User: What is the target?

Advisor: It is an HMA domain-containing protein from Alphaproteobacteria, possibly just one domain of it. The site spans a helix face, neighbouring loops and two strands.

User: Here are the sequences, numbered sequentially along each chain.

Target: MTKFSVPQMSCGHCKSSIEKAVASVDADAVVDVDLTSREVSVRSFSNTGMLIEAMKSAGYEAHVLS

Starting antibody Fv: VH: QVQLQESGPGLVKPSETLSLTCTVSGGSISSIRYWWGWIRQPPGKGLEWIGSIFYMGTTYYNPSLKSRVTISVDTSKNQFSLKMNSMTAADTAVYYCARLDRIIRGGGDKIALRYIDYWGQGTLVTVSS VL: QSALTQPPSVSGAPGQRVAISCTGSSAFTDDDFTAHWYQQLPRTAPKLLIYGENNRASGVPDRFSGSQSGTSASLVITGLQPEDEADYFCQSWLYNGRIVVFGTGTKVTVL

The two are predicted to dock like this:
């Protein structure tokens, strides 16, 4: 899984928006959101840049951690 | 509670196109959790998956049928549909629409495993001249 | 050829134990194999029985259980009852969950 830092993510509404953004790129993706650490883990075969752009378009800057 | 209802013609002439619609009630088709599927069963025979759709448009099809099948979704009507071209007598079957839920198998690489949690009642489609 | 093979039929007297196998072809790997099971009563739609290998669907009696090892799965019915006379189908996946595959189906007859 690829891990992203999403510093703007602070609430459950943010979680839903990020999940929808990732699903728009890969409907089969598995997404884990950690609101405490503000990290998102994504299992996807899609390009990481596409995932970052989708989250950015939903209003959330994302940075790859691993 | 979600309910699924198939609608469409029960009789189709050889070489014509089958068009079926599934109406979803008691829940929304616009969900990131669920996929929506079509399955068929020839009389007295087993189940054959036709294809599945995610409400944002992603589709997967049975490779043996892919060349003549189109599945689509209309979120404004809470419906999804099946078109199957070039029907023959071998396509006579009960056609089911279905909701696919998922279970995530644990471990390092999590995998979404989908299964059918609700089936429609089924509609018999007969291909006859 | 179906990638999931089941015996065509099994039978048992009331109160007996029957088991239905579901054997995956070489197209399956241990990582991709997970069986789901459906019951189809005569002239009705199938219904979910077991999902994710061994989880019973809501309202399914304890006498139904599932297990799997490698690319093979088993559905067990203990305390067989007349209402268990039905067709049973296993279901799994190929190609990272993209392709749904049903087993060949098993008719359970209660003697």
């Amino acid at each position: 899984m690829t891990k992203f830092s999403v510093p703007q993510m602070s609430c459950g509404h943010c979680k839903s928006s990020i999940e929808k953004a990732v699903a728009s790129v890969d409907a089969d993706a598995v997404v884990d959101v950690d609101l405490t650490s503000r990290e998102v883990s994504v299992r996807s075969f899609s390009n990481t840049g596409m995932l970052i752009e989708a989250m950015k378009s939903a209003g959330y800057e994302a940075h790859v951690l691993s | 509670q979600v309910q699924l209802q198939e609608s469409g013609p029960g009789l189709v002439k050889p070489s014509e196109t089958l068009s079926l619609t599934c109406t979803v009630s008691g829940g929304s088709i616009s969900s990131i959790r669920y996929w929506w599927g079509w399955i068929r069963q020839p009389p007295g025979k087993g189940l054959e998956w036709i294809g599945s759709i995610f409400y944002m448009g992603t589709t997967y099809y049975n490779p043996s049928l892919k060349s003549r099948v189109t599945i689509s979704v209309d979120t404004s009507k809470n419906q999804f549909s099946l078109k199957m071209n070039s029907m023959t007598a071998a396509d006579t079957a009960v056609y089911y629409c279905a909701r696919l839920d998922r279970i995530i198998r644990g471990g390092g690489d999590k995998i979404a495993l989908r299964y059918i949690d609700y089936w429609g009642q089924g509609t018999l489609v007969t291909v006859s001249s | 050829q179906s990638a999931l093979t089941q015996p065509p039929s099994v039978s048992g007297a009331p109160g007996q134990r029957v088991a239905i196998s579901c054997t995956g072809s070489s197209a399956f790997t241990d990582d991709d194999f997970t069986a789901h099971w459906y019951q189809q009563l005569p002239r009705t739609a199938p219904k979910l029985l077991i999902y994710g290998e061994n989880n019973r669907a809501s309202g399914v009696p304890d006498r139904f259980s599932g297990s799997q090892s490698g690319t093979s799965a088993s559905l067990v019915i203990t305390g067989l009852q007349p209402e268990d006379e039905a067709d049973y189908f296993c279901q799994s996946w190929l190609y990272n969950g993209r392709i749904v595959v049903f087993g060949t189906g098993t008719k359970v007859t209660v003697l």

How are variants judged?

Advisor: Each is compared with the parent, the best design so far. All structures and changes in binding are computed, not measured.

User: VH D109, in CDR-H3, grazes target M1 and R43. Suppose it goes from D to E. What happens to binding?

Advisor: Probably little, so the parent stays. E109 packs against R43 and forms a salt bridge, but this brings no clear predicted gain.

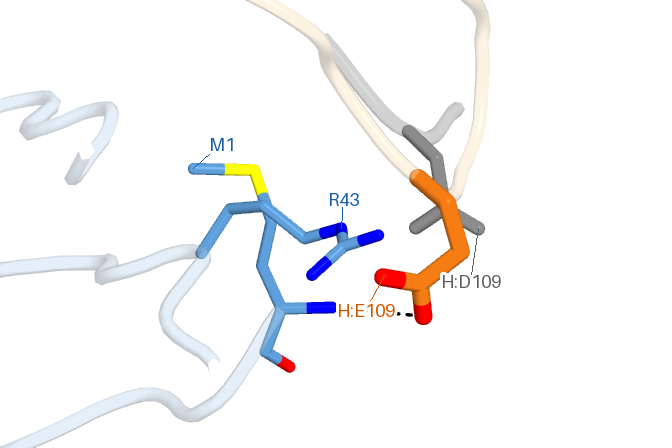
VH D to E at position 109, with target M1 and R43; old side chains are gray, new ones orange and target residues blue. The close-ups each come from a single predicted structure, whose polar contacts are dashed; some don't hold up in repeat predictions, and the text doesn't count them.

User: VH F54, in CDR-H2, rests on target A23 and A27. Does F to S at position 54 leave affinity intact?

Advisor: No, predicted affinity drops sharply, and no reliable binding arrangement emerges. Small, polar serine presumably cannot cover the nonpolar patch these alanines offer.

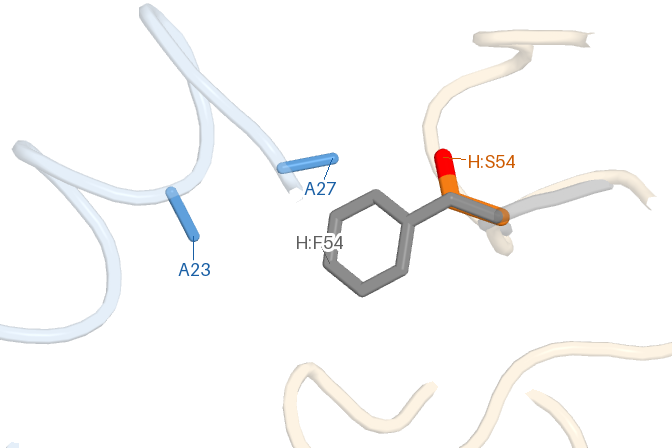
VH F to S at position 54, overlaid on the parent's pose, with target A23 and A27.

User: VH Y60, in CDR-H2, packs against and hydrogen-bonds to target D28. What consequence does Y to R at position 60 have?

Advisor: Predicted binding becomes stronger, making this the parent. R60 forms a salt bridge with D28, and VH W35 gains a hydrogen bond to it, while VH T58 leaves target A27. A positive charge likely suits this acidic spot.

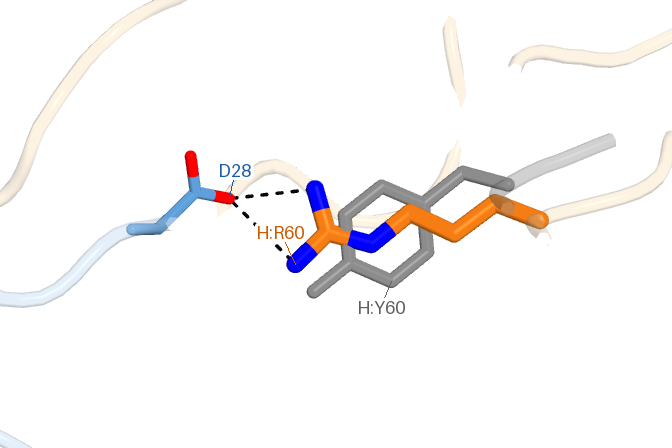
VH Y to R at position 60, with target D28.

User: Suppose VH takes R to K at position 60, R to K at 102 and G to S at 108. R60 pairs with target D28; the other two, in CDR-H3, brush A29 and M1 respectively.

Advisor: Binding would likely improve, and all three carry forward. K60 keeps the salt bridge, K102 has no lasting contact, and S108 still brushes M1. These contacts neither explain the gain nor single out one mutation.

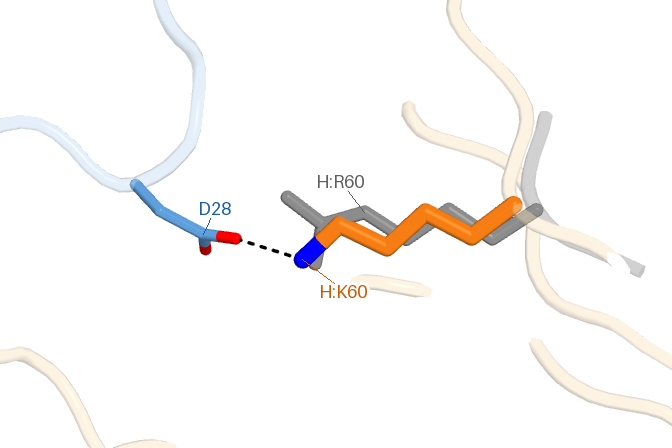
VH R to K at position 60, with target D28.

User: VH I32, in CDR-H1, lies against target E19, K20 and A23; VH S108 brushes M1; VL N96, in CDR-L3, rests on F45. Does affinity survive I to W at position 32, S to L at 108 and N to I at 96?

Advisor: Not fully: predicted affinity drops, so the parent stays. W32 hydrogen-bonds to E19, L108 packs against M1, V30 and D32, and I96 has no stable contact. The binder shifts, and VH I104 and K110 lose target V30. The added bulk may displace useful packing, though no mutation is isolated.

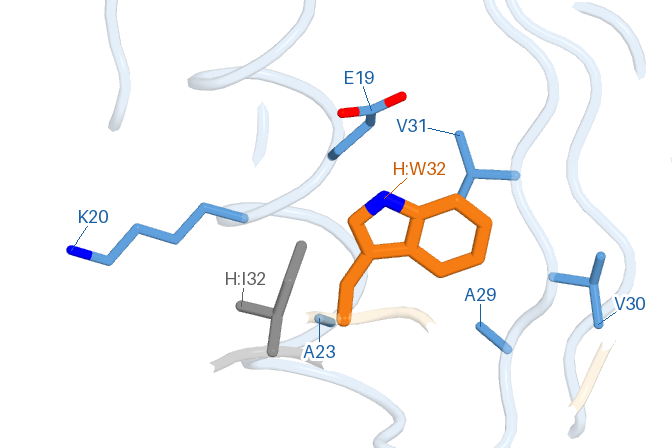
VH I to W at position 32, with target residues including E19, K20 and A23.

User: VH I103, in CDR-H3, has no persistent target contact. What does I to K at position 103 do?

Advisor: Modelled binding becomes weaker. K103 also stays clear of the target. VH K102 gains hydrogen bonds to the target backbone, and VH K110 trades packing on V30 for a salt bridge with D32. Isoleucine may help shape the loop.

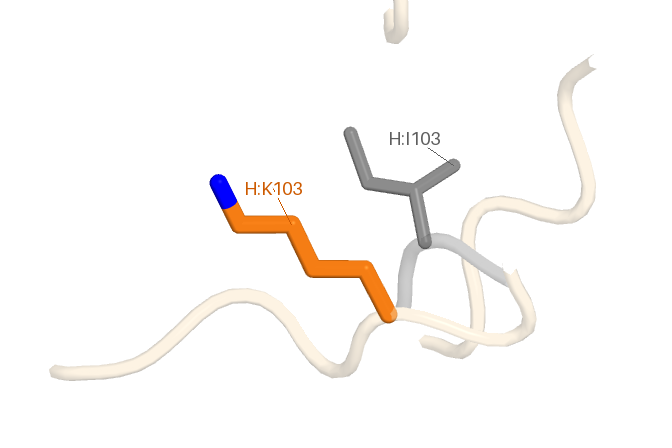
VH I to K at position 103, with no target residue close enough to draw.

User: Suppose VH F54, still on target A23 and A27, goes from F to V.

Advisor: Binding would probably weaken greatly; the complex cannot be placed with confidence. With serine also failing, being nonpolar seems insufficient without the ring's breadth and reach.

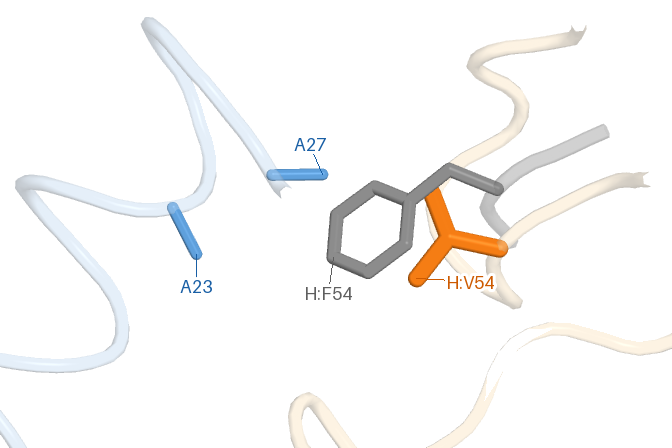
VH F to V at position 54, with target A23 and A27.

User: VH Y55 grazes target K20, while VH K60 and R114 both form salt bridges with D28. Do Y to L at position 55, K to R at 60 and R to V at 114 preserve affinity?

Advisor: No, predicted affinity plunges, leaving no trustworthy pose. Arginine served at 60 earlier, so suspicion falls on losing the charge at 114 or the ring at 55.

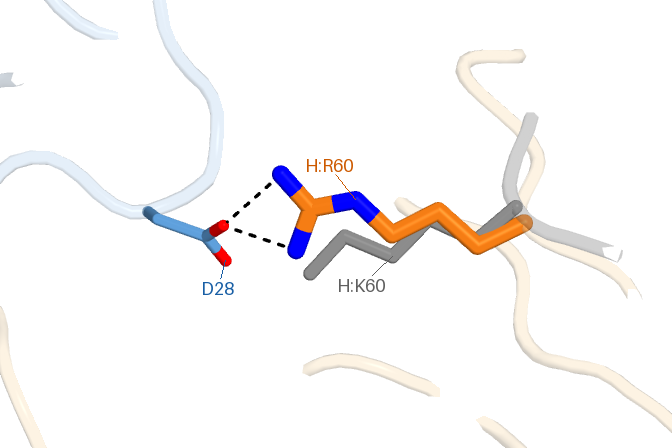
VH K to R at position 60, with target D28.

User: VH I111, in CDR-H3, lightly contacts target V30 and R43. What follows from I to H at position 111?

Advisor: Binding is predicted to weaken. H111 hydrogen-bonds to D26 and packs against D28 and F45, but VH K110 loses V30. The new contacts may pull the loop from a better position.

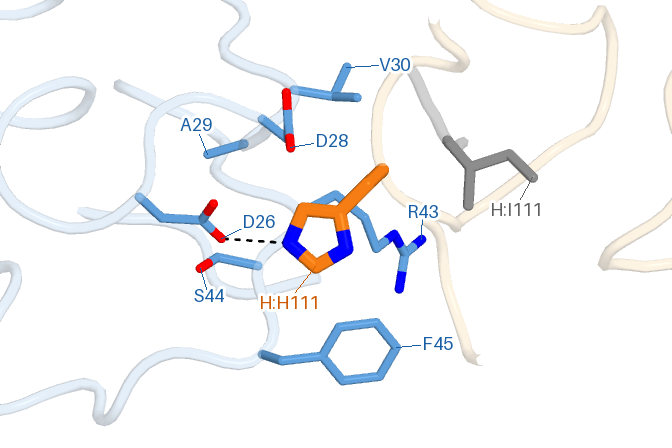
VH I to H at position 111, with target residues including D26, D28 and F45.

User: Suppose VH takes F to H at position 54, D to N at 109 and L to A at 113. F54 covers target A23 and A27, D109 grazes R43, and L113 makes no regular contact.

Advisor: Binding would likely be far weaker, with no dependable model of the complex. Histidine's smaller, more polar ring is the likeliest cause given the earlier results at 54, though it is not tested alone.

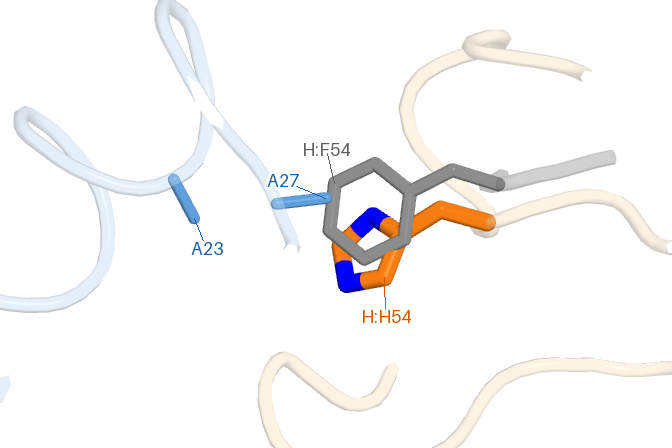
VH F to H at position 54, with target A23 and A27.

User: In the current parent, VH D109 still grazes target R43. Does D to E at position 109 leave affinity intact here?

Advisor: Yes, predicted affinity holds, and the parent stays. E109 again forms the salt bridge. Perhaps the cost of taking both charges from water offsets their attraction.

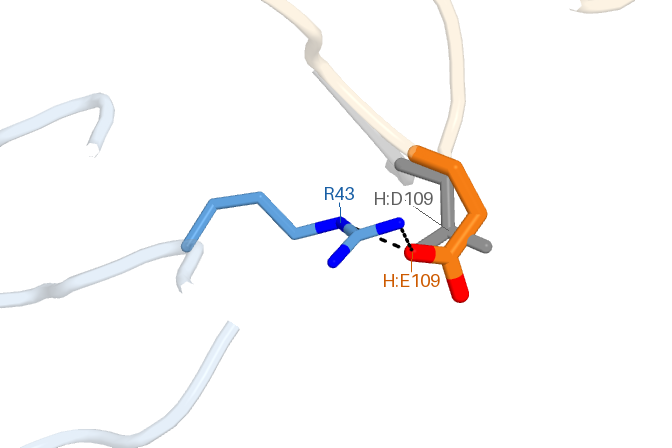
VH D to E at position 109, with target R43.

User: VH I32 contacts target E19, K20 and A23, VH Y55 skims K20, and VH K110 lies on M1 and V30. What comes of I to H at position 32, Y to D at 55 and K to E at 110?

Advisor: Computed binding becomes much weaker, and the pose is uncertain. Lost nonpolar packing could contribute, as could repulsion between E110 and target D32; the effects cannot be separated.

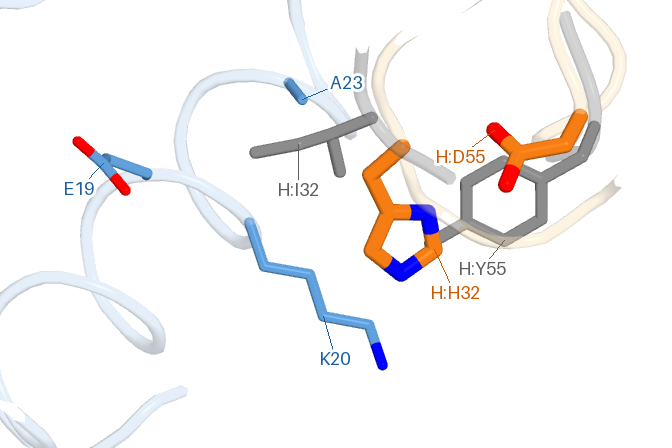
VH I to H at position 32 and Y to D at 55, overlaid on the parent's pose, with target E19, K20 and A23.

User: Suppose only VH K110, on target M1 and V30, changes, from K to M.

Advisor: Binding would probably weaken. M110 keeps both contacts, so packing does not explain it. The positive charge may matter, since K110 pairs with target D32 in some models.

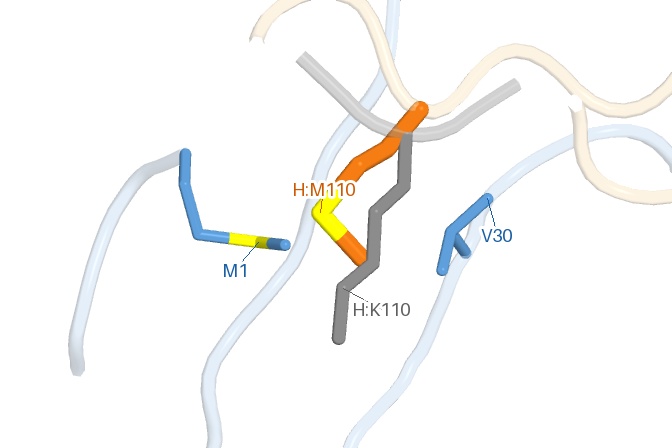
VH K to M at position 110, with target M1 and V30.

User: Does D to N at position 109 of VH, where aspartate grazes target R43, preserve affinity?

Advisor: Yes, predicted affinity is intact, and the parent is kept. N109 grazes R43 too, so the charge seems dispensable. This mutation is therefore an unlikely culprit in the earlier variant with H54.

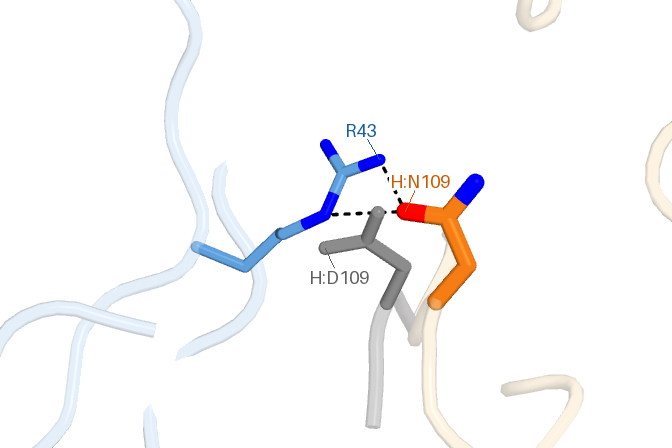
VH D to N at position 109, with target R43.

User: VH M56, in CDR-H2, nestles against target K20 and S24. What is the consequence of M to I at position 56?

Advisor: Predicted binding becomes far weaker, with no convincing placement on the target. Flexible, unbranched methionine probably fits along the helix in a way that shorter, branched isoleucine cannot.

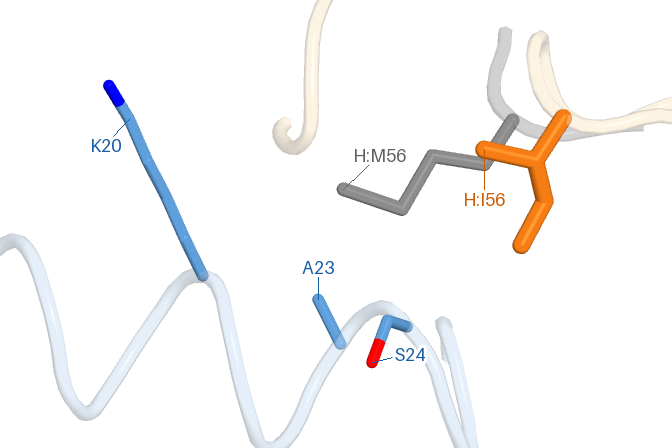
VH M to I at position 56, with target K20, A23 and S24.

User: VL G97, in CDR-L3, has no sustained target contact. Suppose it goes from G to Q.

Advisor: Binding would likely improve greatly, and this becomes the parent. Q97 makes no sustained contact either. However, VL Y95 replaces VL N96 against target F45, VH K110 pairs with D32, and VH R114 hydrogen-bonds to the A27 backbone, while VH K60 loses its bridge to D28. Replacing flexible glycine may settle the loop into a more favorable shape.

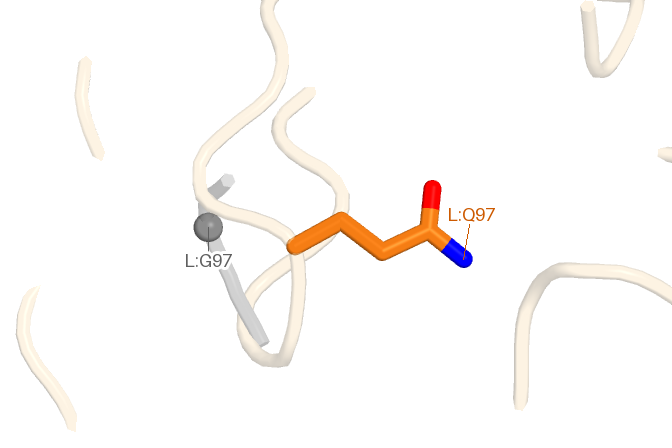
VL G to Q at position 97, with the parent overlaid on the variant's pose and no target residue close enough to draw.

User: VH R114 bonds to target D28 and the A27 backbone, VL N96 skims F45, and VL R98 pairs with D26 and rests on F45. Do R to K at position 114, N to Y at 96 and R to W at 98 leave affinity intact?

Advisor: Yes, predicted affinity is about the same, so the parent stays. K114 keeps the D28 salt bridge, Y96 packs against F45, and W98 packs against and hydrogen-bonds to D28. These contacts may compensate for those lost.

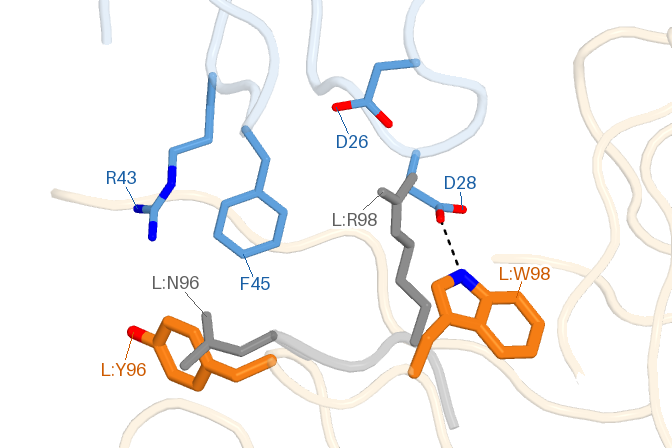
VL R to W at position 98 and N to Y at 96, with target D26, D28, R43 and F45.

User: Which design is best overall?

Advisor: The one with VH Y to K at position 60, R to K at 102 and G to S at 108, plus VL G to Q at 97. It is predicted to bind far better than the start, with a confidently modelled interface.

Final design: VH: QVQLQESGPGLVKPSETLSLTCTVSGGSISSIRYWWGWIRQPPGKGLEWIGSIFYMGTTKYNPSLKSRVTISVDTSKNQFSLKMNSMTAADTAVYYCARLDKIIRGGSDKIALRYIDYWGQGTLVTVSS VL: QSALTQPPSVSGAPGQRVAISCTGSSAFTDDDFTAHWYQQLPRTAPKLLIYGENNRASGVPDRFSGSQSGTSASLVITGLQPEDEADYFCQSWLYNQRIVVFGTGTKVTVL

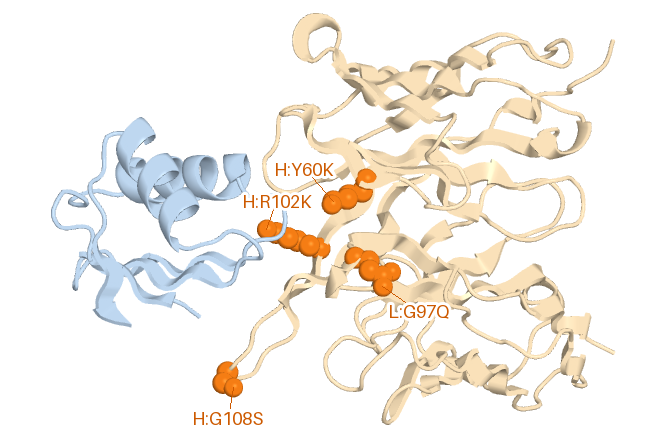
The final complex, with the target pale blue, the binder pale orange and side chains differing from the start as orange spheres.

User: What does this target want from a binder?

Advisor: The predictions favor nonpolar cover along the helix and adjoining loop: VH F54 over target A23 and A27, unbranched VH M56 against K20 and S24, and VH I32 beside E19. VH W35 packs on A27 and hydrogen-bonds to D28, while VH I104 and VL Y95 cover V30 and F45 respectively.

They also favor positive side chains near the target's aspartates: VH 60 and 114 around D28, and VH K110 by D32. VL R98 pairs with D26 but appears replaceable, at least alongside other changes. Glutamine is preferred to glycine at VL 97, and VH 109 accepts D, E or N.

They disfavor smaller residues at VH 54, isoleucine at VH 56, removing the charge at VH 110, and replacing VH I103 with lysine or VH I111 with histidine. Extra contacts alone do not ensure stronger predicted binding.